# A minibinder for a nitrogenase-associated protein

Our target is a nitrogenase-associated protein from Rhodospirillales, possibly a single domain of it.

Here is its sequence: MVEVIFYAKPGCKGNARQLQVLQASGHRVVVRDLLSEPWTAERLHGFFGERKVVDWFNRSAVRIKSGEIVPEHLSAEAAMTLLLDDPALIRRPLMEAAGERRAGWEPEEIARWIGLGSEMSPGKEGCAAAAGNKRSAASP

And here is the 69-residue minibinder we start from: SEEELLRRAFREFEKKFPELGPYSKSMFTVFKAEYRELRRKGLSKEEAIKEALEFLEGYARIVLEKRRQ

The site is a loop, target G67 to S75, and the helices on either side. It offers hydrophobic patches at V70, L74, A78 and L82, among the acidic E68, E77 and D85. The binder meets it mainly with its second and third helices.

Every structure and outcome you will see is computed, and none is measured. Each design makes replacements in the best binder so far, which we call the template, and is compared with it.

## The target loop and the edges of the site

We begin with K66A+R67A, and the predicted verdict is a much poorer binder. In the template, binder K66 rests against target V70, while binder R67 only grazes target S66. The alanines hardly reach the target, and binder Y59 also loses its packing on target V70. A lysine has a long hydrocarbon stalk, so uncovering that valine may be the cost, though we cannot separate the two replacements.

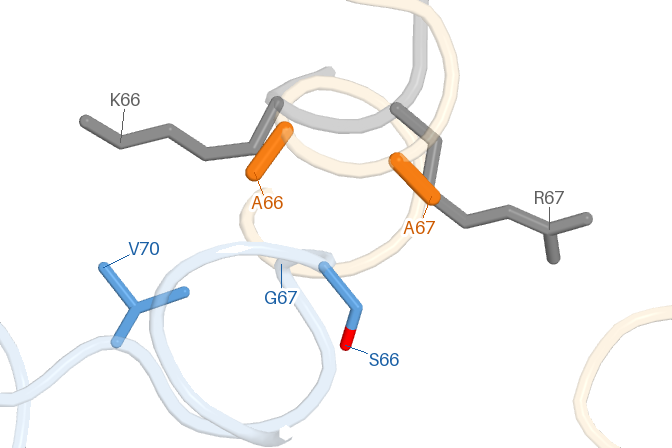
K66A+R67A beside target S66, G67 and V70, with old side chains in gray, new ones in orange and target residues in blue. In every panel, a dashed line is a polar contact in that particular model; the text follows the consensus of the predictions, so the two can differ.

In the K25H+I62F design, predicted binding is stronger than in the template. Binder K25 only brushes target D85, whereas the histidine makes a hydrogen bond to it, as a protonated ring nitrogen can with a carboxylate. At binder position 62, phenylalanine takes over the isoleucine's packing on target H73. We carry both replacements forward as the new template.

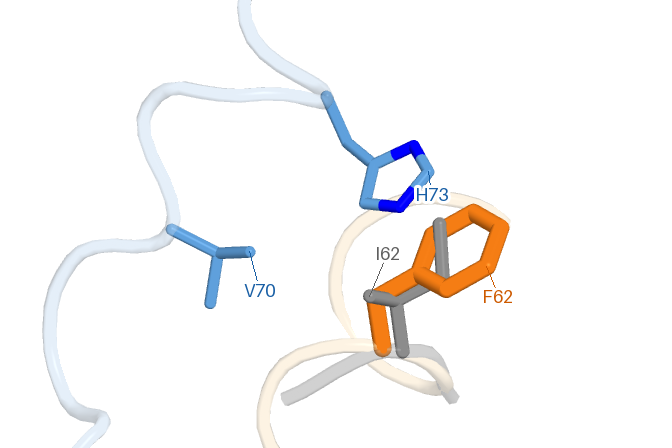
I62F beside target V70 and H73.

When we introduce L5E+E37A+F62I, predicted binding holds about steady. Binder position 5 has no lasting target contact either way. A37 still packs on target E77, without placing one negative charge beside another, and the restored I62 lies against target V70 and H73. This hints that histidine matters more than phenylalanine in the previous gain, although relief of the charge clash could be masking a loss. The template stays.

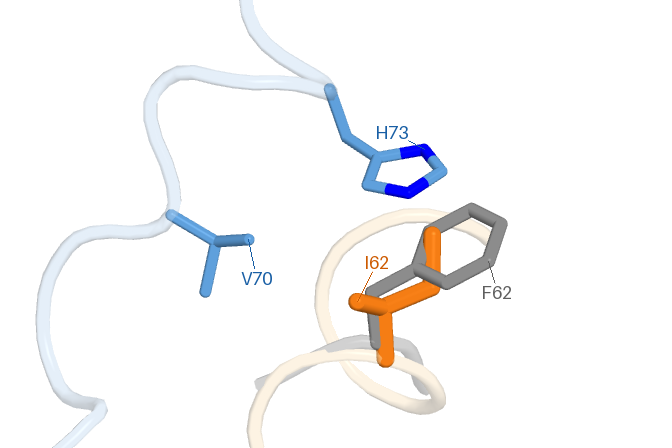
F62I beside target V70 and H73.

## The middle of the interface

Under V30M+Y59F, the interface is predicted to become far weaker, and the binder has no reliable placement. Look at what the template has here. Binder V30 sits on target A78 and L82, and Y59 lies across target V70, H73 and L74 while hydrogen bonding to the backbone of V70. Phenylalanine lacks the hydroxyl for that bond, and methionine may crowd the valine's space. Either could be responsible.

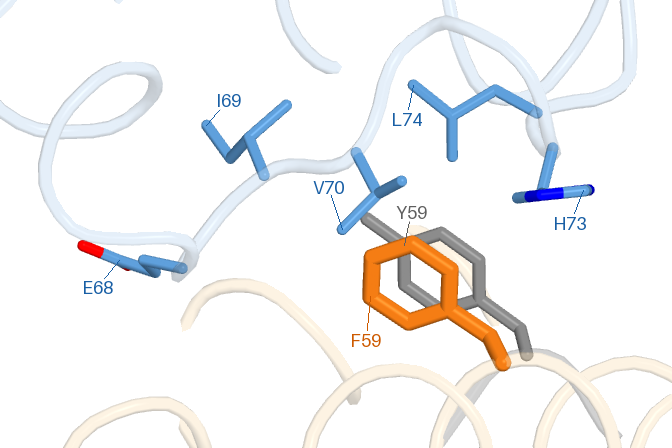
Y59F, laid onto the template's pose, with target E68, I69, V70, H73 and L74.

With E37L+Y59F+F62E, the binder's predicted hold is much weaker. The whole binder shifts: F59 leaves the target loop for A78, and L37 moves to target T81, L84 and D85. Binder E62, in place of a ring on target H73, ends up near the like charge of target E77. Binder S26 also loses its hydrogen bond to target E68. Perhaps the tyrosine's backbone bond helps keep the partners aligned.

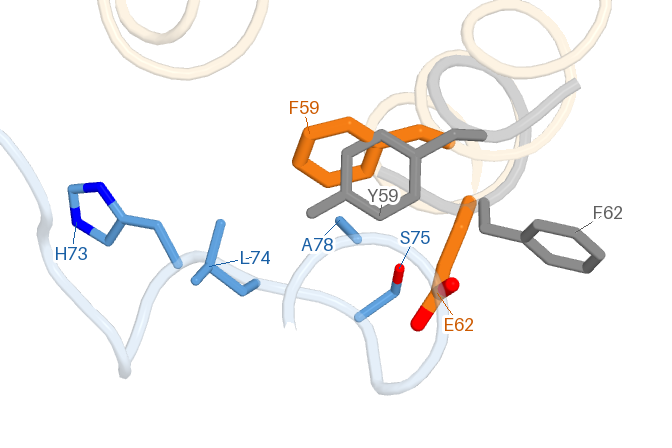
Y59F+F62E, with the old binder laid onto the new pose, beside target H73, L74, S75 and A78.

Next is A33H+E37F+Y59E, and the prediction is a severely impaired binder, with no dependable pose. The template's small A33 fits against target E77, A78 and T81, so a histidine there, next to a new phenylalanine, may be too bulky. Meanwhile, glutamate at binder position 59 offers a charge where the target loop had an aromatic ring to pack against.

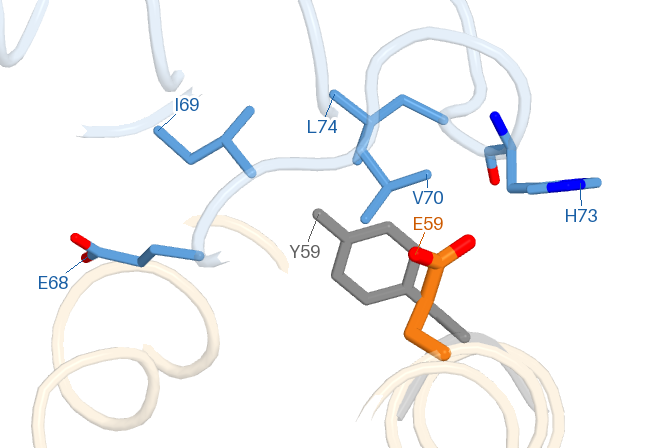
Y59E, laid onto the template's pose, with target E68, I69, V70, H73 and L74.

In the Y23K+E37Q design, the modelled association is far weaker than the template's. Binder Y23 packs on target E68, but the lysine makes no lasting contact, despite its complementary charge. Q37 keeps its packing on target E77, and binder V63 gains contact with target V70. Since removing the charge at position 37 was tolerated earlier, suspicion falls on the missing tyrosine ring.

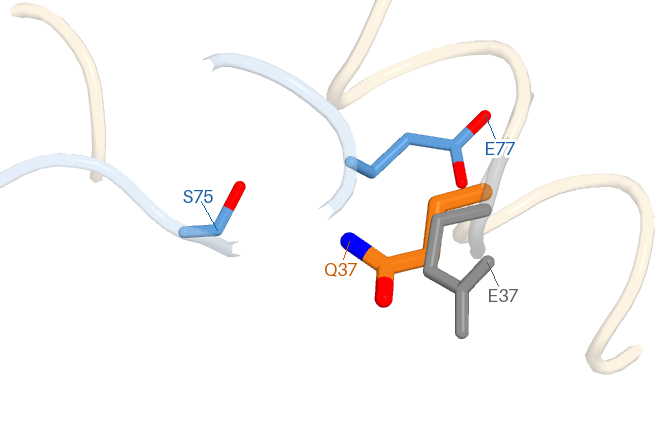
E37Q beside target S75 and E77.

Put Y59M+F62H+V63L into the template, and predicted binding declines sharply, leaving the pose uncertain. All three positions face the target loop. Methionine is hydrophobic, but has neither the tyrosine's flat ring nor its hydroxyl. Histidine makes the partner of target H73 more polar, and leucine adds bulk where the valine just skims target G67, E68 and V70. We cannot apportion the damage.

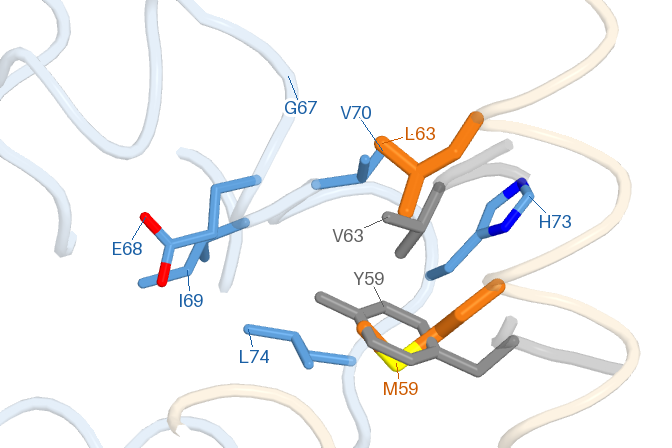
Y59M+V63L beside target G67, E68, I69, V70, H73 and L74.

Under S26R+R40Y+Y59L, we again expect a much weaker interface, and no convincing pose emerges. This design gives up binder S26, which hydrogen bonds to target E68, and binder R40, which forms a salt bridge with target E77. Leucine cannot make the tyrosine's backbone bond either. An arginine might seem suited to this acidic surface, but it may not fit in a serine's space.

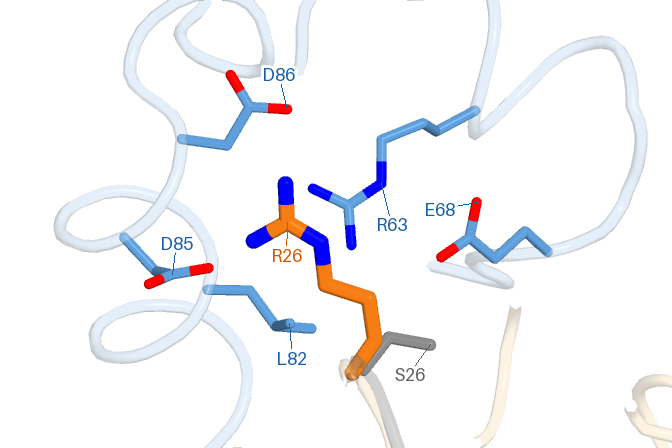
S26R, laid onto the template's pose, with target R63, E68, L82, D85 and D86.

With E34T+Y59E, the computed grip on the target is far weaker. The shorter T34 loses the glutamate's hydrogen bond to target S75. Binder E59 packs on target H73 and hydrogen bonds to it, but no longer engages V70 or L74, and binder K66 comes off target V70 too. New hydrogen bonds appear, from binder S26 to target R63 and binder E37 to target S75, yet they apparently do not repay the losses.

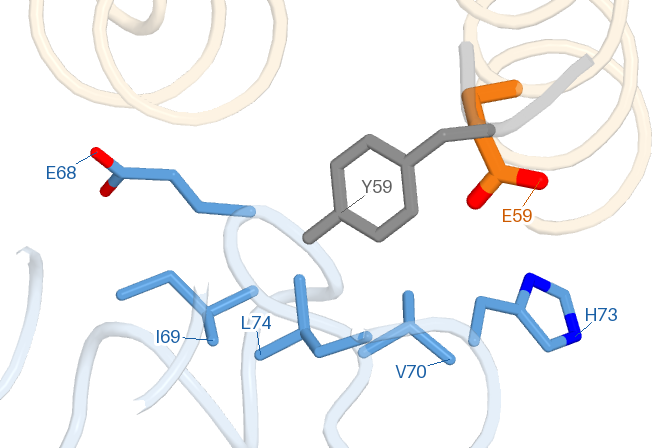
Y59E beside target E68, I69, V70, H73 and L74.

Now consider Y23K+T29H+E34Q, where the predicted verdict is a far worse binder. It adopts a different pose. Binder K23 forms a salt bridge with target D85, and Q34 hydrogen bonds to target S75 and the backbone of H73 while packing on L74. But the tyrosine on target E68 is gone, and H29 abandons the threonine's packing on target T81 and L82. Attractive polar contacts, it seems, need not add up to a better fit.

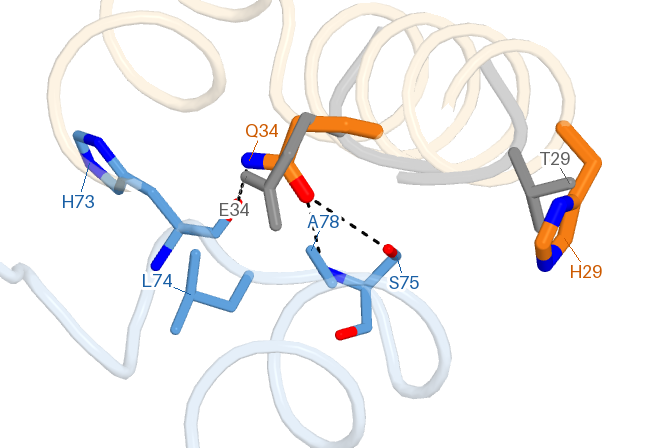
E34Q+T29H, with the old binder laid onto the new pose, beside target H73, L74, S75 and A78.

## The binder's third helix and its second

In the F62L+K66I design, predicted binding is much weaker than in the template. Binder L62 still packs on target H73, and I66 covers target G67 and V70. Binder Y59 gains a hydrogen bond to the backbone of target E68, while binder A33 loses target T81. These contacts do not readily explain so large a drop. Lysine's flexibility or charge may matter, but that is a guess.

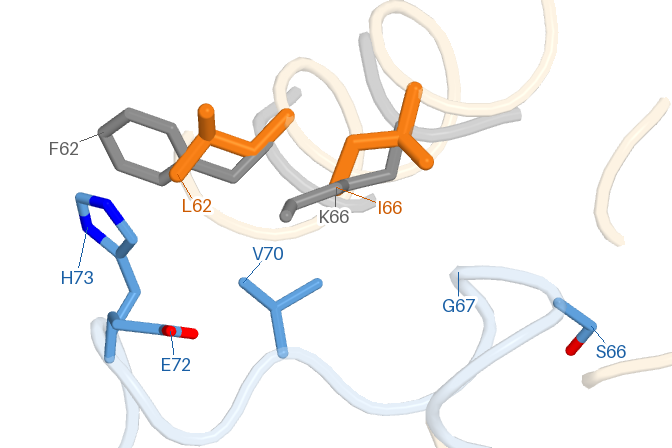
K66I+F62L beside target S66, G67, V70, E72 and H73.

When F55W+Y59W enters the template, predicted binding falls steeply, with no trustworthy pose. Binder F55 has only glancing contact with target H73 and S75, and Y59 sits a helical turn away. Two tryptophans may overfill this space. And although tryptophan can donate a hydrogen bond, its donor sits in a different place from the tyrosine's hydroxyl.

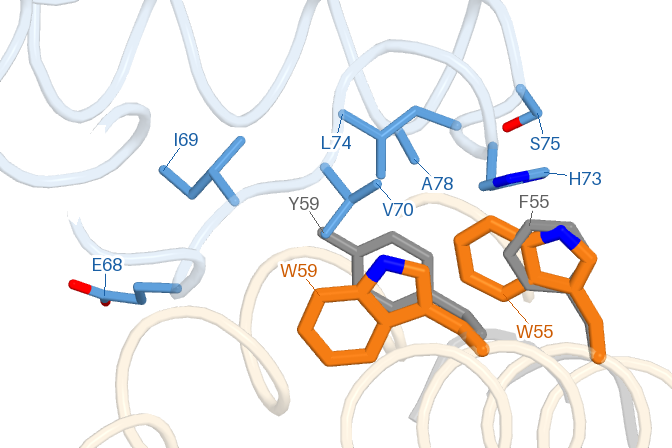
Y59W+F55W, laid onto the template's pose, with target E68, I69, V70, H73, L74, S75 and A78.

Under A33G+R40K+R67L, the interface is predicted to become stronger. Binder L67 packs on target G67, where the template's arginine has no stable contact, and K40 preserves the salt bridge to target E77. G33 makes only light contact with target E77, A78 and T81. Elsewhere, binder H25 gains packing on target D85 and binder V30 on target L74, though S26 loses its hydrogen bond to target E68. The glycine may let the helix settle closer, but no replacement can take sole credit. All three go into the new template.

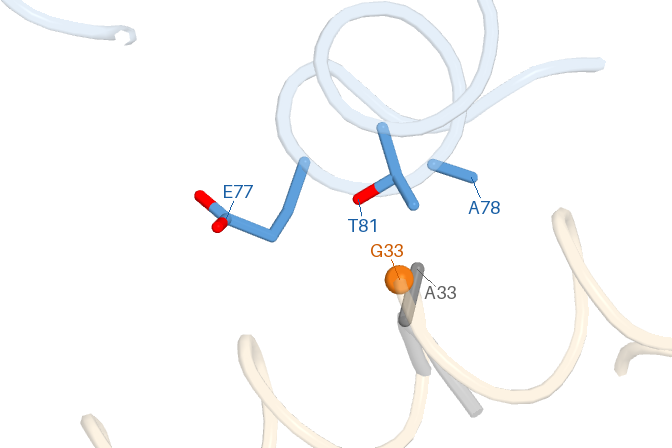
A33G beside target E77, A78 and T81.

With S26Y+G33Y, the binder's modelled hold is far weaker, and its position cannot be pinned down. Binder S26 lies against target E68, and G33 faces the target helix at E77, A78 and T81. Putting large rings in both places plausibly props the surfaces apart, which fits the earlier designs that enlarged these positions.

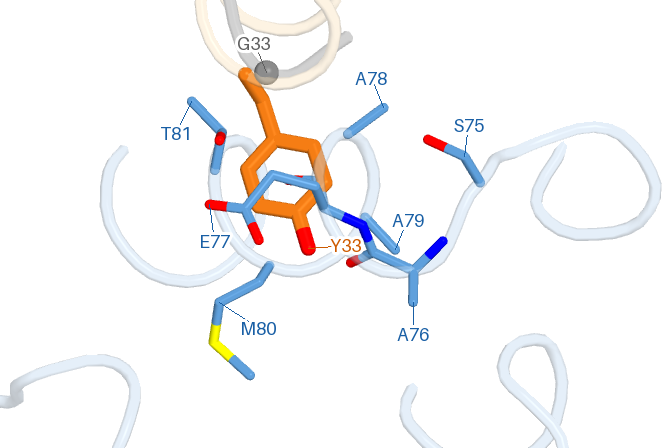
G33Y, laid onto the template's pose, with target S75 through T81.

For E37A+L38A+E51Q, the predicted verdict is a roughly equivalent binder. Binder positions 38 and 51 make no lasting target contact before or after, and A37 keeps the packing on target E77. Binder S26 picks up hydrogen bonds to target R63 and E68, and binder E34 packs on target A78. Once more, removing the charge clash comes with no net gain, so we keep the template.

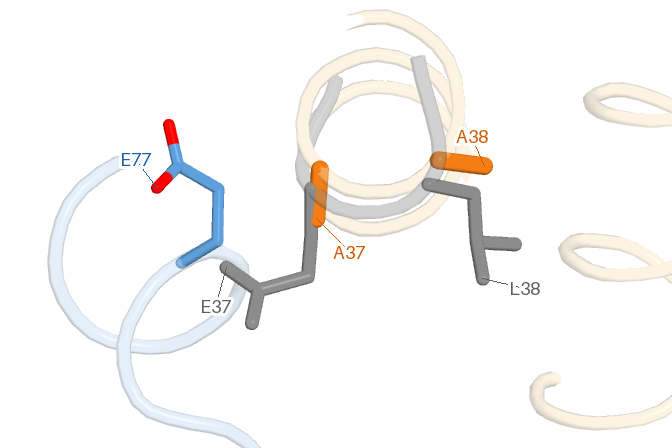
E37A+L38A beside target E77.

In the Y59R+K66S design, the computed interaction is much weaker than the template's, and no pose is reliable. Arginine can donate hydrogen bonds, but it is charged and flexible where the tyrosine lays a rigid ring on target V70, H73 and L74. Serine is probably too short to cover target G67 and V70 as the lysine does. Both replacements thus threaten the same patch.

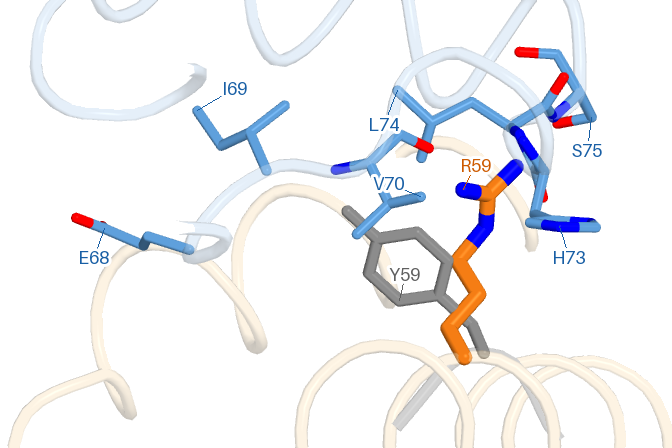
Y59R, laid onto the template's pose, with target E68, I69, V70, H73, L74 and S75.

## The whole interface

The best design overall carries K25H+A33G+R40K+I62F+R67L. It is predicted to bind better than the starting design, and its interface is modelled with confidence.

Its sequence is: SEEELLRRAFREFEKKFPELGPYSHSMFTVFKGEYRELRKKGLSKEEAIKEALEFLEGYARFVLEKLRQ

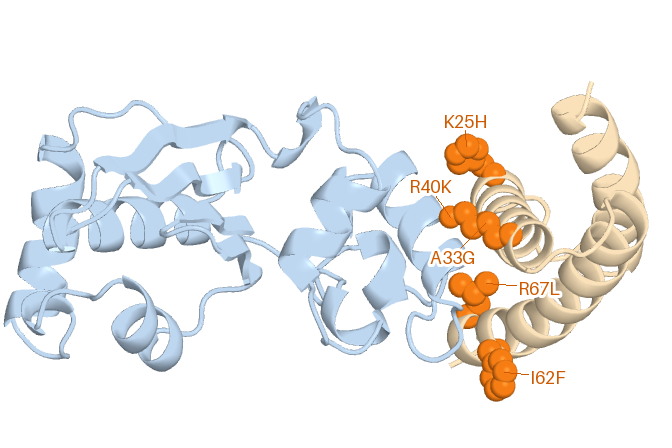
The final complex, with the target in pale blue, the binder in pale orange and side chains that differ from the start as orange spheres.

So what does this target want? On its loop, the predictions favor tyrosine at binder position 59, with a ring for target V70, H73 and L74 and a hydroxyl for the V70 backbone. Every design replacing it fares far worse, though always alongside other replacements. Around it, they favor phenylalanine or isoleucine at binder 62, lysine at 66, leucine at 67, and tyrosine at 23 against target E68.

Along the target helix, they favor compact binder side chains: serine at 26, threonine at 29, valine at 30, and glycine or alanine at 33. The preferred polar partners are binder H25 for target D85, E34 for target S75, and lysine or arginine at 40 for target E77. Binder position 37 accepts glutamate or alanine.

The predictions argue against adding bulk at binder positions 26 and 33, against uncovering target V70, and against trading established packing for new polar contacts.